Minibinder substitutions against a Cuniculiplasma N-acetyltransferase domain-containing protein

Target sequence: MQREELQEHVVRRIEPYEIKRAMEISQKSLSERYSRDLMMEIYQGWPDGFIVYSVRDRIFGFLAGKKVTQSEARILMLATEEKYRSLGIGGEIIENFIQTCQIYGFITVRLEVRTDNRRGIEFYQRHGFMVTSILRNYYSDGSDAYVMWKQLV

Starting binder, 93 residues: GEITAEVNENGNLVIESENGKVEINLKEELSKLTGDRLVVKLPEKLSEELGITVYLLREPLSDTMAEVTVIIETKSGRLSWFEFPEPWEKKEQ

Structure prediction before any mutation:
Amino acid sequence: MQREELQEHVVRRIEPYEIKRAMEISQKSLSERYSRDLMMEIYQGWPDGFIVYSVRDRIFGFLAGKKVTQSEARILMLATEEKYRSLGIGGEIIENFIQTCQIYGFITVRLEVRTDNRRGIEFYQRHGFMVTSILRNYYSDGSDAYVMWKQLV
Amino acid sequence: GEITAEVNENGNLVIESENGKVEINLKEELSKLTGDRLVVKLPEKLSEELGITVYLLREPLSDTMAEVTVIIETKSGRLSWFEFPEPWEKKEQ
């Protein structure tokens, strides 16, 4: 996909038939354990919080969000095609999700990220997230997670 | 309501919900797909009568095999997901 083709992109909520493609994108992150049933449950819980980056009906990245409380949303997954990660796809997806959270009246957005994922941490920091705590042995391989938060107003 | 889907002995997709039952010519509907990962919604008549939208996704597994996924979405946004092999070792028989 060329940079000029990205001008024709759409960031929108997922369609149900795109869940399988989202699973394929997520599998390349190697930390994913989400089943199809879980992806369907996430969609059913908040379809508008499940956002894709699409070019001509093909998705190249997605974010799966969840309502935690009336005032808190959570990013469960954010993944982009490996070949296209440096093209700003993740940034457009997360900014669309933040706008969606604001429309829904959420005050904060939370996520977890591996403590050794320097690029991910820097990405979220550029989008206004701050590390607030650490979860020890959070992942199945024993790795720690940072909890990151963004205040929406 | 609960939704079931089966492919009958004629190769037709039979969907049953609390609001009724519909039989869909699966071969005919699959011929309308324009890609291997793209799916088209079935006619609005089915969605109006049963309160569902039906999606088809056809994914090649090999040169002779495909997996057909049927996704059924209710008006409330609940999903039902069914997978079956396209019935398709017929070339070899």

The site was a mostly helical patch of the target, met by the binder's β-strands. Binder V39, Y55 and I71 lay against target Y17, the latter two also reaching P16. Binder L79 sat among target P16, M40, Y43 and Q44, with a backbone hydrogen bond to Q44, and binder W81 covered target I19, K20, R36 and M40. Binder E59 and E67 formed salt bridges with target K20, binder E83 paired with target R36, and binder E73 hydrogen-bonded to target Y43.

Nothing was tested at the bench; all structures and binding effects here are model predictions. Each mutant was compared with its parent, the best design up to that point. Substitution positions always refer to the binder.

The first mutant, R to S at position 37 with G to A at position 77, was predicted to weaken binding greatly. It could not be placed on the target with confidence. Binder R37 had been a loop residue with no steady contact, while G77, in a strand, had just grazed target Y43 and Q44. Even a methyl group may have crowded that spot or strained the backbone, though the two substitutions were not separated.

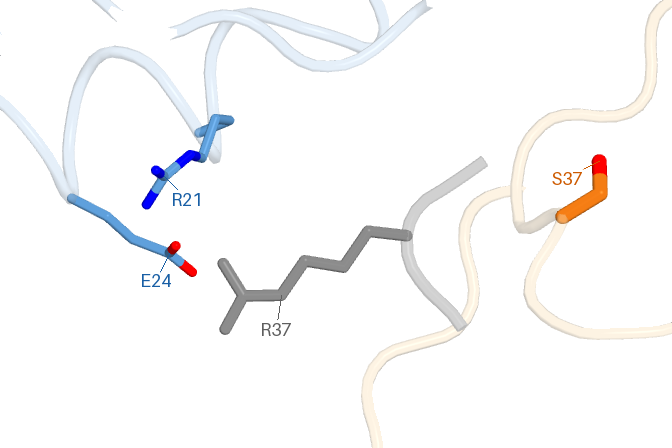
R to S at position 37, overlaid on the parent's pose near target R21 and E24, with the old side chain gray, the new one orange and target residues blue. Dashes in these pictures mark polar contacts in a single prediction; the text counts only contacts that most of the models share.

Combining T to Q at position 34 with E to Q at position 73 was expected to enhance affinity. Loop position 34 made no steady contact before or after. Binder Q73 kept the glutamate's hydrogen bond to target Y43, and binder T69 gained one to target K20. A neutral amide may be cheaper to bury beside a tyrosine than a carboxylate, but the gain belonged to the pair. This mutant became the parent.

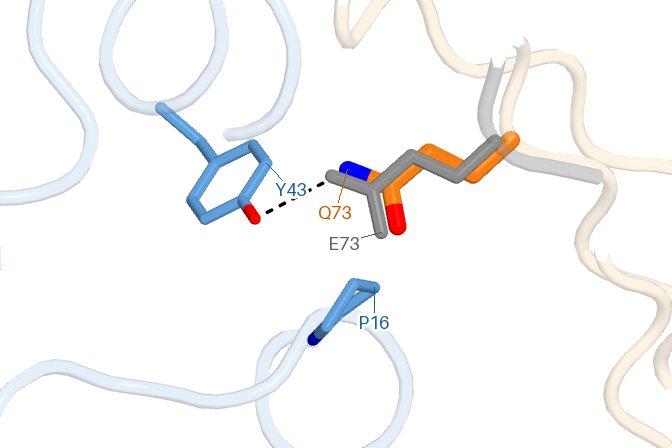
E to Q at position 73, with target P16 and Y43.

For E to S at position 49 with F to K at position 82, the predicted effect was strongly negative. No reliable binding pose emerged, although neither the helical E49 nor the strand residue F82 had been in steady contact with the target. The contacts therefore offered no explanation. Since neighboring strand residues point opposite ways, F82 may have supported the binder's fold behind W81, a job poorly suited to lysine.

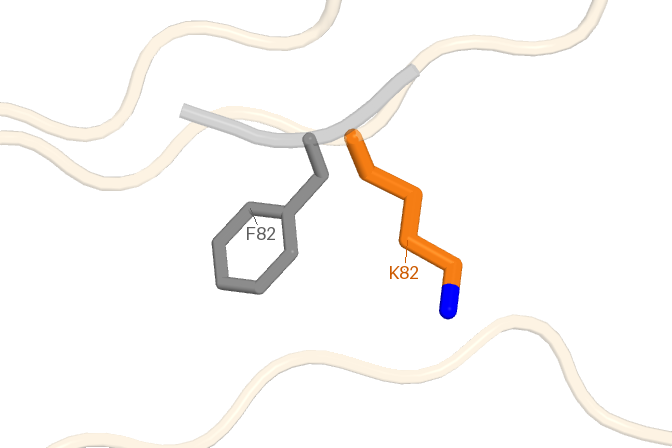
F to K at position 82, overlaid on the parent's pose, with no target residue near enough to draw.

T to S at position 69 and R to K at position 78 were together predicted to strengthen binding. Binder S69 lacked the threonine's hydrogen bond to target K20, and K78 only brushed target Q44, as the arginine had. Binder I71 also lost contact with target P16, and binder W81 with target I19. These losses did not account for the improvement. Both substitutions were carried forward.

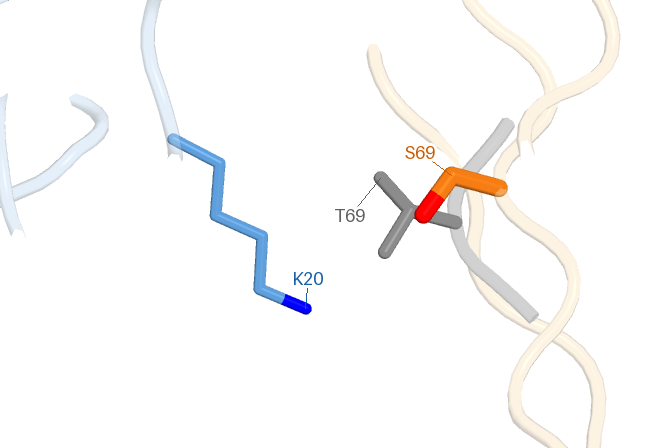
T to S at position 69, with target K20.

The next mutant carried L to F at position 57, E to K at position 59, L to Y at position 79 and E to Q at position 83, and was expected to reduce affinity sharply. Its placement on the target was uncertain. Binder L57 had only skimmed target Y17, but the other residues had clear roles. Lysine at 59 replaced a salt-bridge partner of target K20 with a like charge, and glutamine at 83 removed the charge that had paired with target R36. Tyrosine may also have been too large for the space L79 filled. Any of these could have contributed.

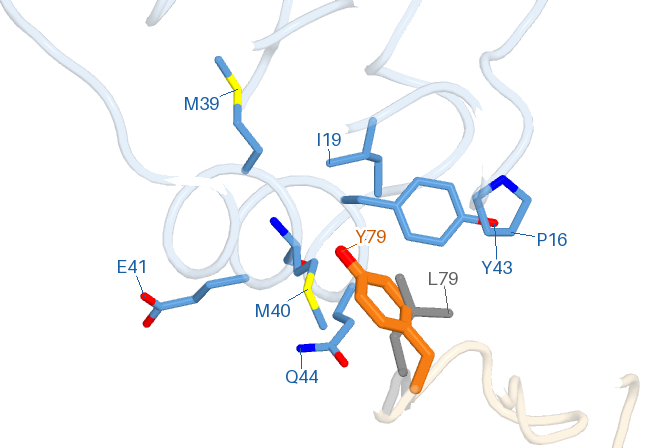
L to Y at position 79, overlaid on the parent's pose among target P16, I19, M39, M40, E41, Y43 and Q44.

Y to F at position 55, E to D at position 59, L to I at position 79 and E to D at position 83 had a large negative predicted effect. Binder F55, I79 and D83 kept their predecessors' target partners, and binder W81 regained target I19. The shorter D59, however, lost both the salt bridge and the packing with target K20 while staying near the like-charged target E24. Binder K90 also came close to target R36. These poorer charge pairings were a plausible cause, although isoleucine's different shape could have mattered even with the same neighbors.

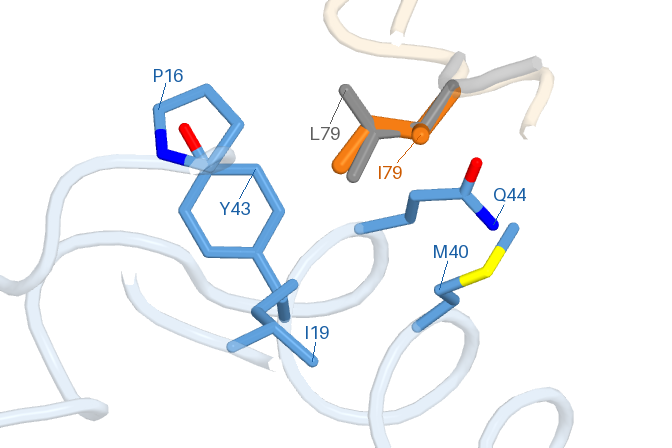
L to I at position 79, with target P16, I19, M40, Y43 and Q44.

A mutant with R to I at position 58, I to F at position 71, S to F at position 80 and W to Y at position 88 was predicted to strengthen binding greatly. Binder F71 lay against both P16 and Y17 of the target, where the parent's isoleucine had reached only Y17. An aromatic face generally suits proline and tyrosine rings. Binder F80 only grazed target M40, like the serine before it, and positions 58 and 88 had no steady contact.

A binder loop also engaged: D36 formed a salt bridge with target R58, and R37 hydrogen-bonded to the backbone of target D57, despite lying near the positive charge of that same target arginine. No single substitution could be credited, and all four passed into the new parent.

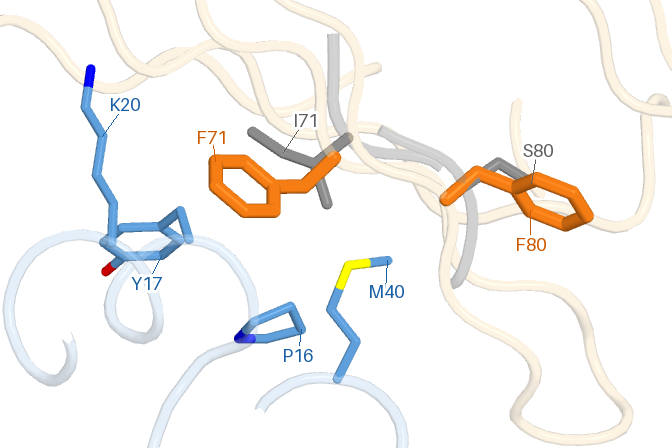
I to F at position 71 and S to F at position 80, with target P16, Y17, K20 and M40.

Affinity was expected to fall steeply with F to Y at position 80 and W to V at position 81. In this parent, binder W81 spanned target K20, M23, R36 and M40 and made a backbone hydrogen bond to R36. Valine kept only the packing against R36 and M40, while position 80 stayed at the fringe of target M40. The likeliest reading was that a small branched side chain could not cover the methionines and long lysine and arginine stems as the broad indole had.

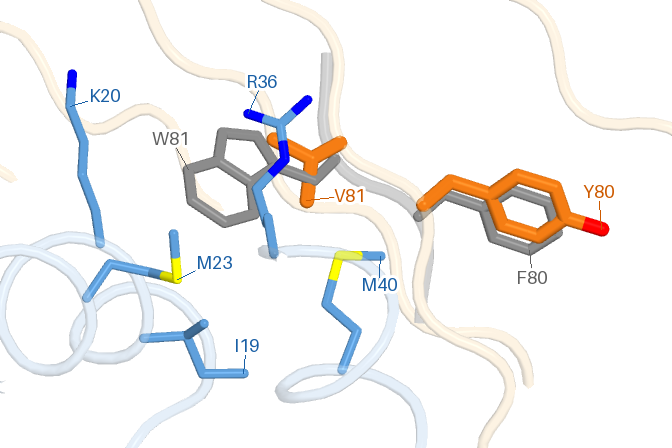
W to V at position 81 and F to Y at position 80, with target I19, K20, M23, R36 and M40.

Q to R at position 73 with L to M at position 79 was predicted to weaken binding. Binder R73 still rested on target Y43, but lost the glutamine's hydrogen bond and brought a positive charge near target R13. Binder M79 kept the leucine's partners and its backbone hydrogen bond. Charge repulsion was a reasonable suspect, though methionine's greater flexibility may have carried a cost too.

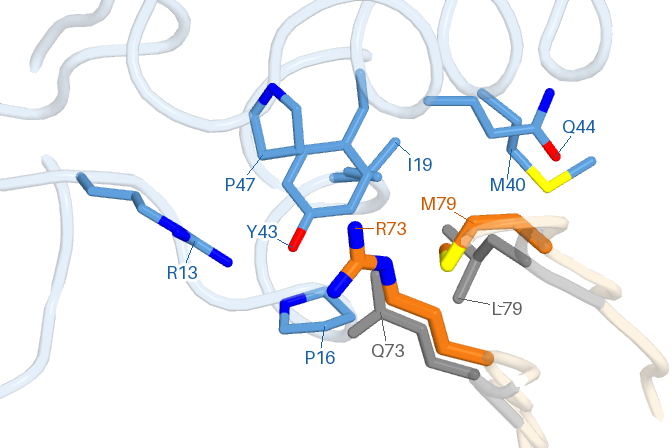
L to M at position 79 and Q to R at position 73, with target R13, P16, I19, M40, Y43, Q44 and P47.

The predicted effect of R to P at position 37 and W to P at position 81 was heavily negative. The complex had no dependable pose. Binder R37 had bonded to the backbone of target D57, and W81 had covered the patch from target K20 to M40. Proline at 81 removed the indole and the backbone NH together, and probably distorted the strand, while proline at 37 may have reshaped the loop.

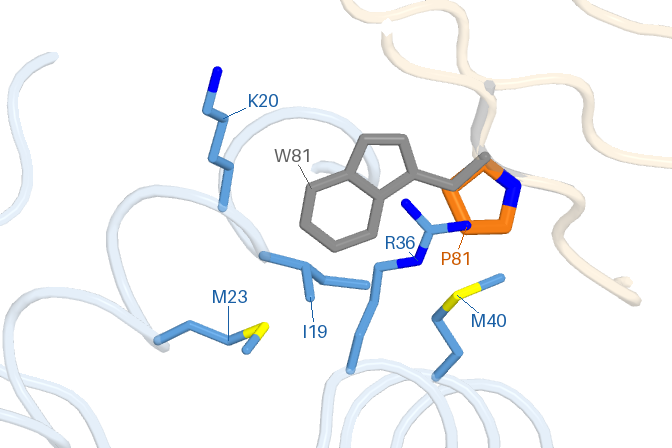
W to P at position 81, overlaid on the parent's pose beside target I19, K20, M23, R36 and M40.

L to I at position 57 and L to Q at position 79 were expected to reduce affinity substantially. The model could not settle on a bound arrangement. In the parent, binder L57 leaned on target K20, and L79 nestled among target P16, M40, Y43 and Q44. A polar amide was probably a poor occupant of that largely nonpolar space, although the branching change at 57 could not be ruled out.

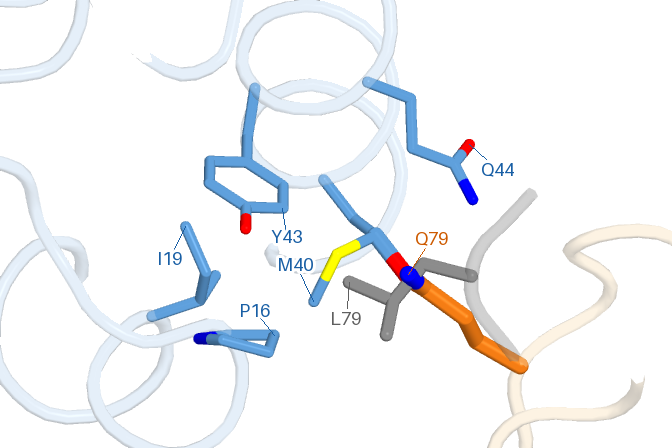
L to Q at position 79, with target P16, I19, M40, Y43 and Q44.

With R to Y at position 37, I to L at position 52, T to D at position 64 and K to P at position 75, predicted binding was essentially unchanged. Binder Y37 kept the hydrogen bond to the backbone of target D57 and removed the like-charge pairing with target R58. However, binder D36 lost its salt bridge to that arginine, and binder Q73 no longer packed against target Y43, so gains and losses may have canceled. Positions 52, 64 and 75 remained without steady contacts. The parent was retained.

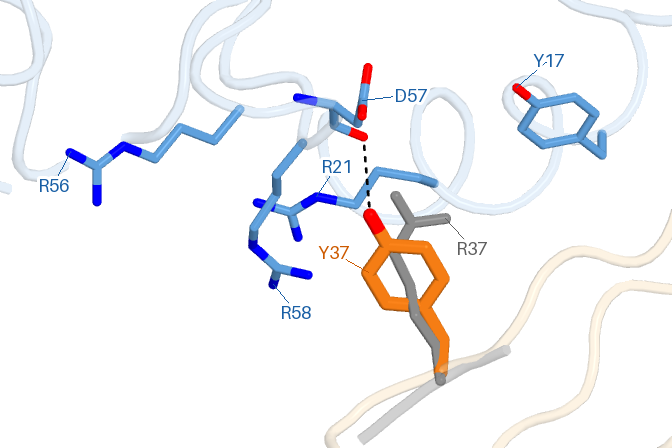
R to Y at position 37, with target Y17, R21, R56, D57 and R58.

For E to L at position 59 with K to E at position 78, the model predicted weaker binding. Binder L59 touched target K20 and avoided the repulsion from target E24, but gave up the salt bridge. Binder S69, which in this parent hydrogen-bonded to target K20, lost that bond, and binder Q73 lost its packing against target Y43. Position 78 still just brushed target Q44. Together with the lysine and aspartate mutants at 59, this suggested that glutamate's charge and reach both mattered, though none changed that position alone.

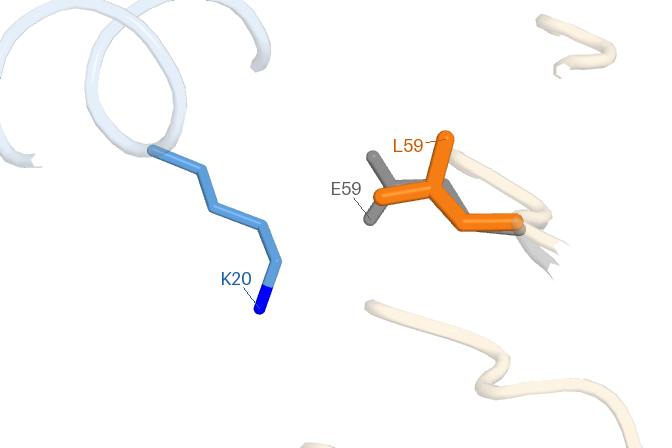
E to L at position 59, with target K20.

Q to T at position 73 and K to G at position 78 were expected to leave affinity about the same. Binder T73 traded the hydrogen bond and packing with target Y43 for contact with target P16, and G78 stayed marginal to target Q44. The Y43 bond thus appeared replaceable, as did the side chain at 78. Neither substitution was kept.

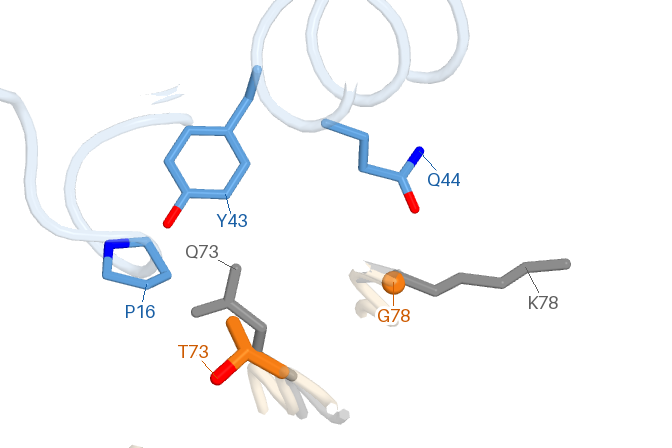
Q to T at position 73 and K to G at position 78, with target P16, Y43 and Q44.

V to I at position 39 with G to I at position 77 was predicted to weaken binding severely. No convincing pose was found. Binder V39 had sat against target Y17, and G77 had lightly touched target Q44. As with the earlier alanine, a side chain at 77 may have lacked room or disfavored the backbone shape, but both mutants carried a second substitution.

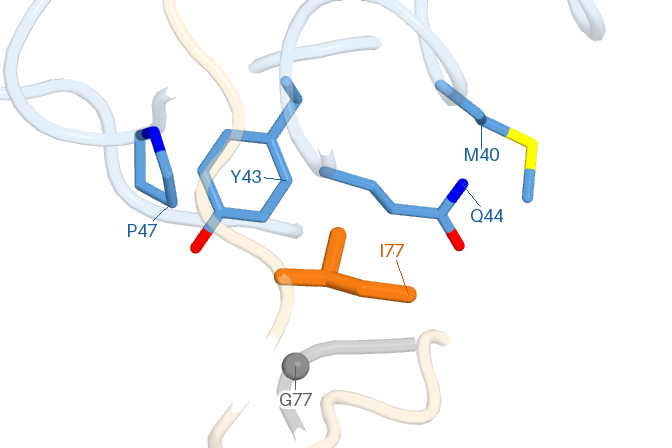
G to I at position 77, overlaid on the parent's pose near target M40, Y43, Q44 and P47.

The best design overall was the seventh mutant, which had a confidently modelled interface and was predicted to bind far more strongly than the start. It carried Q34, I58, S69, F71, Q73, K78, F80 and Y88.

Final sequence: GEITAEVNENGNLVIESENGKVEINLKEELSKLQGDRLVVKLPEKLSEELGITVYLLIEPLSDTMAEVSVFIQTKSGKLFWFEFPEPYEKKEQ

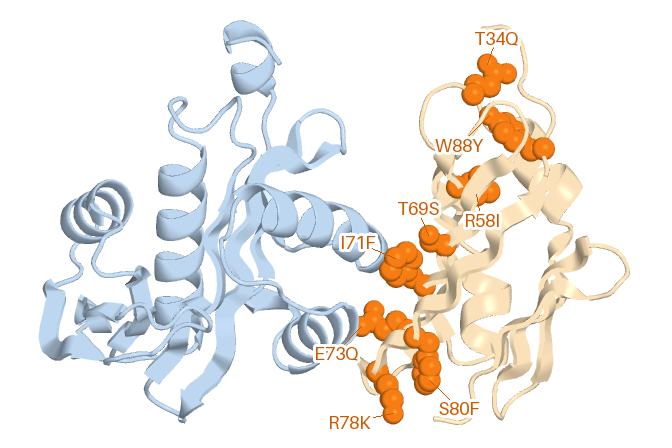
The final complex, with the target pale blue, the binder pale orange and side chains that differ from the start as orange spheres.

The predictions favored a binder with nonpolar and aromatic cover over target P16 and Y17, supplied by V39, Y55 and F71. They favored leucine at binder position 79, between target P16, M40, Y43 and Q44, and tryptophan at 81, across target K20, M23, R36 and M40. Target K20 was best served by long acidic side chains, binder E59 and E67, supported by L57 and S69. At the edges, a neutral glutamine or threonine suited position 73, and binder loop positions 36 and 37 could reach target R58 and D57.

The predictions disfavored shrinking W81 or putting proline there, replacing L79 or E59 even conservatively, placing a positive charge near target R13, adding a side chain at G77, and swapping F82 for lysine. Since every mutant combined substitutions, these preferences remained inferences about individual positions.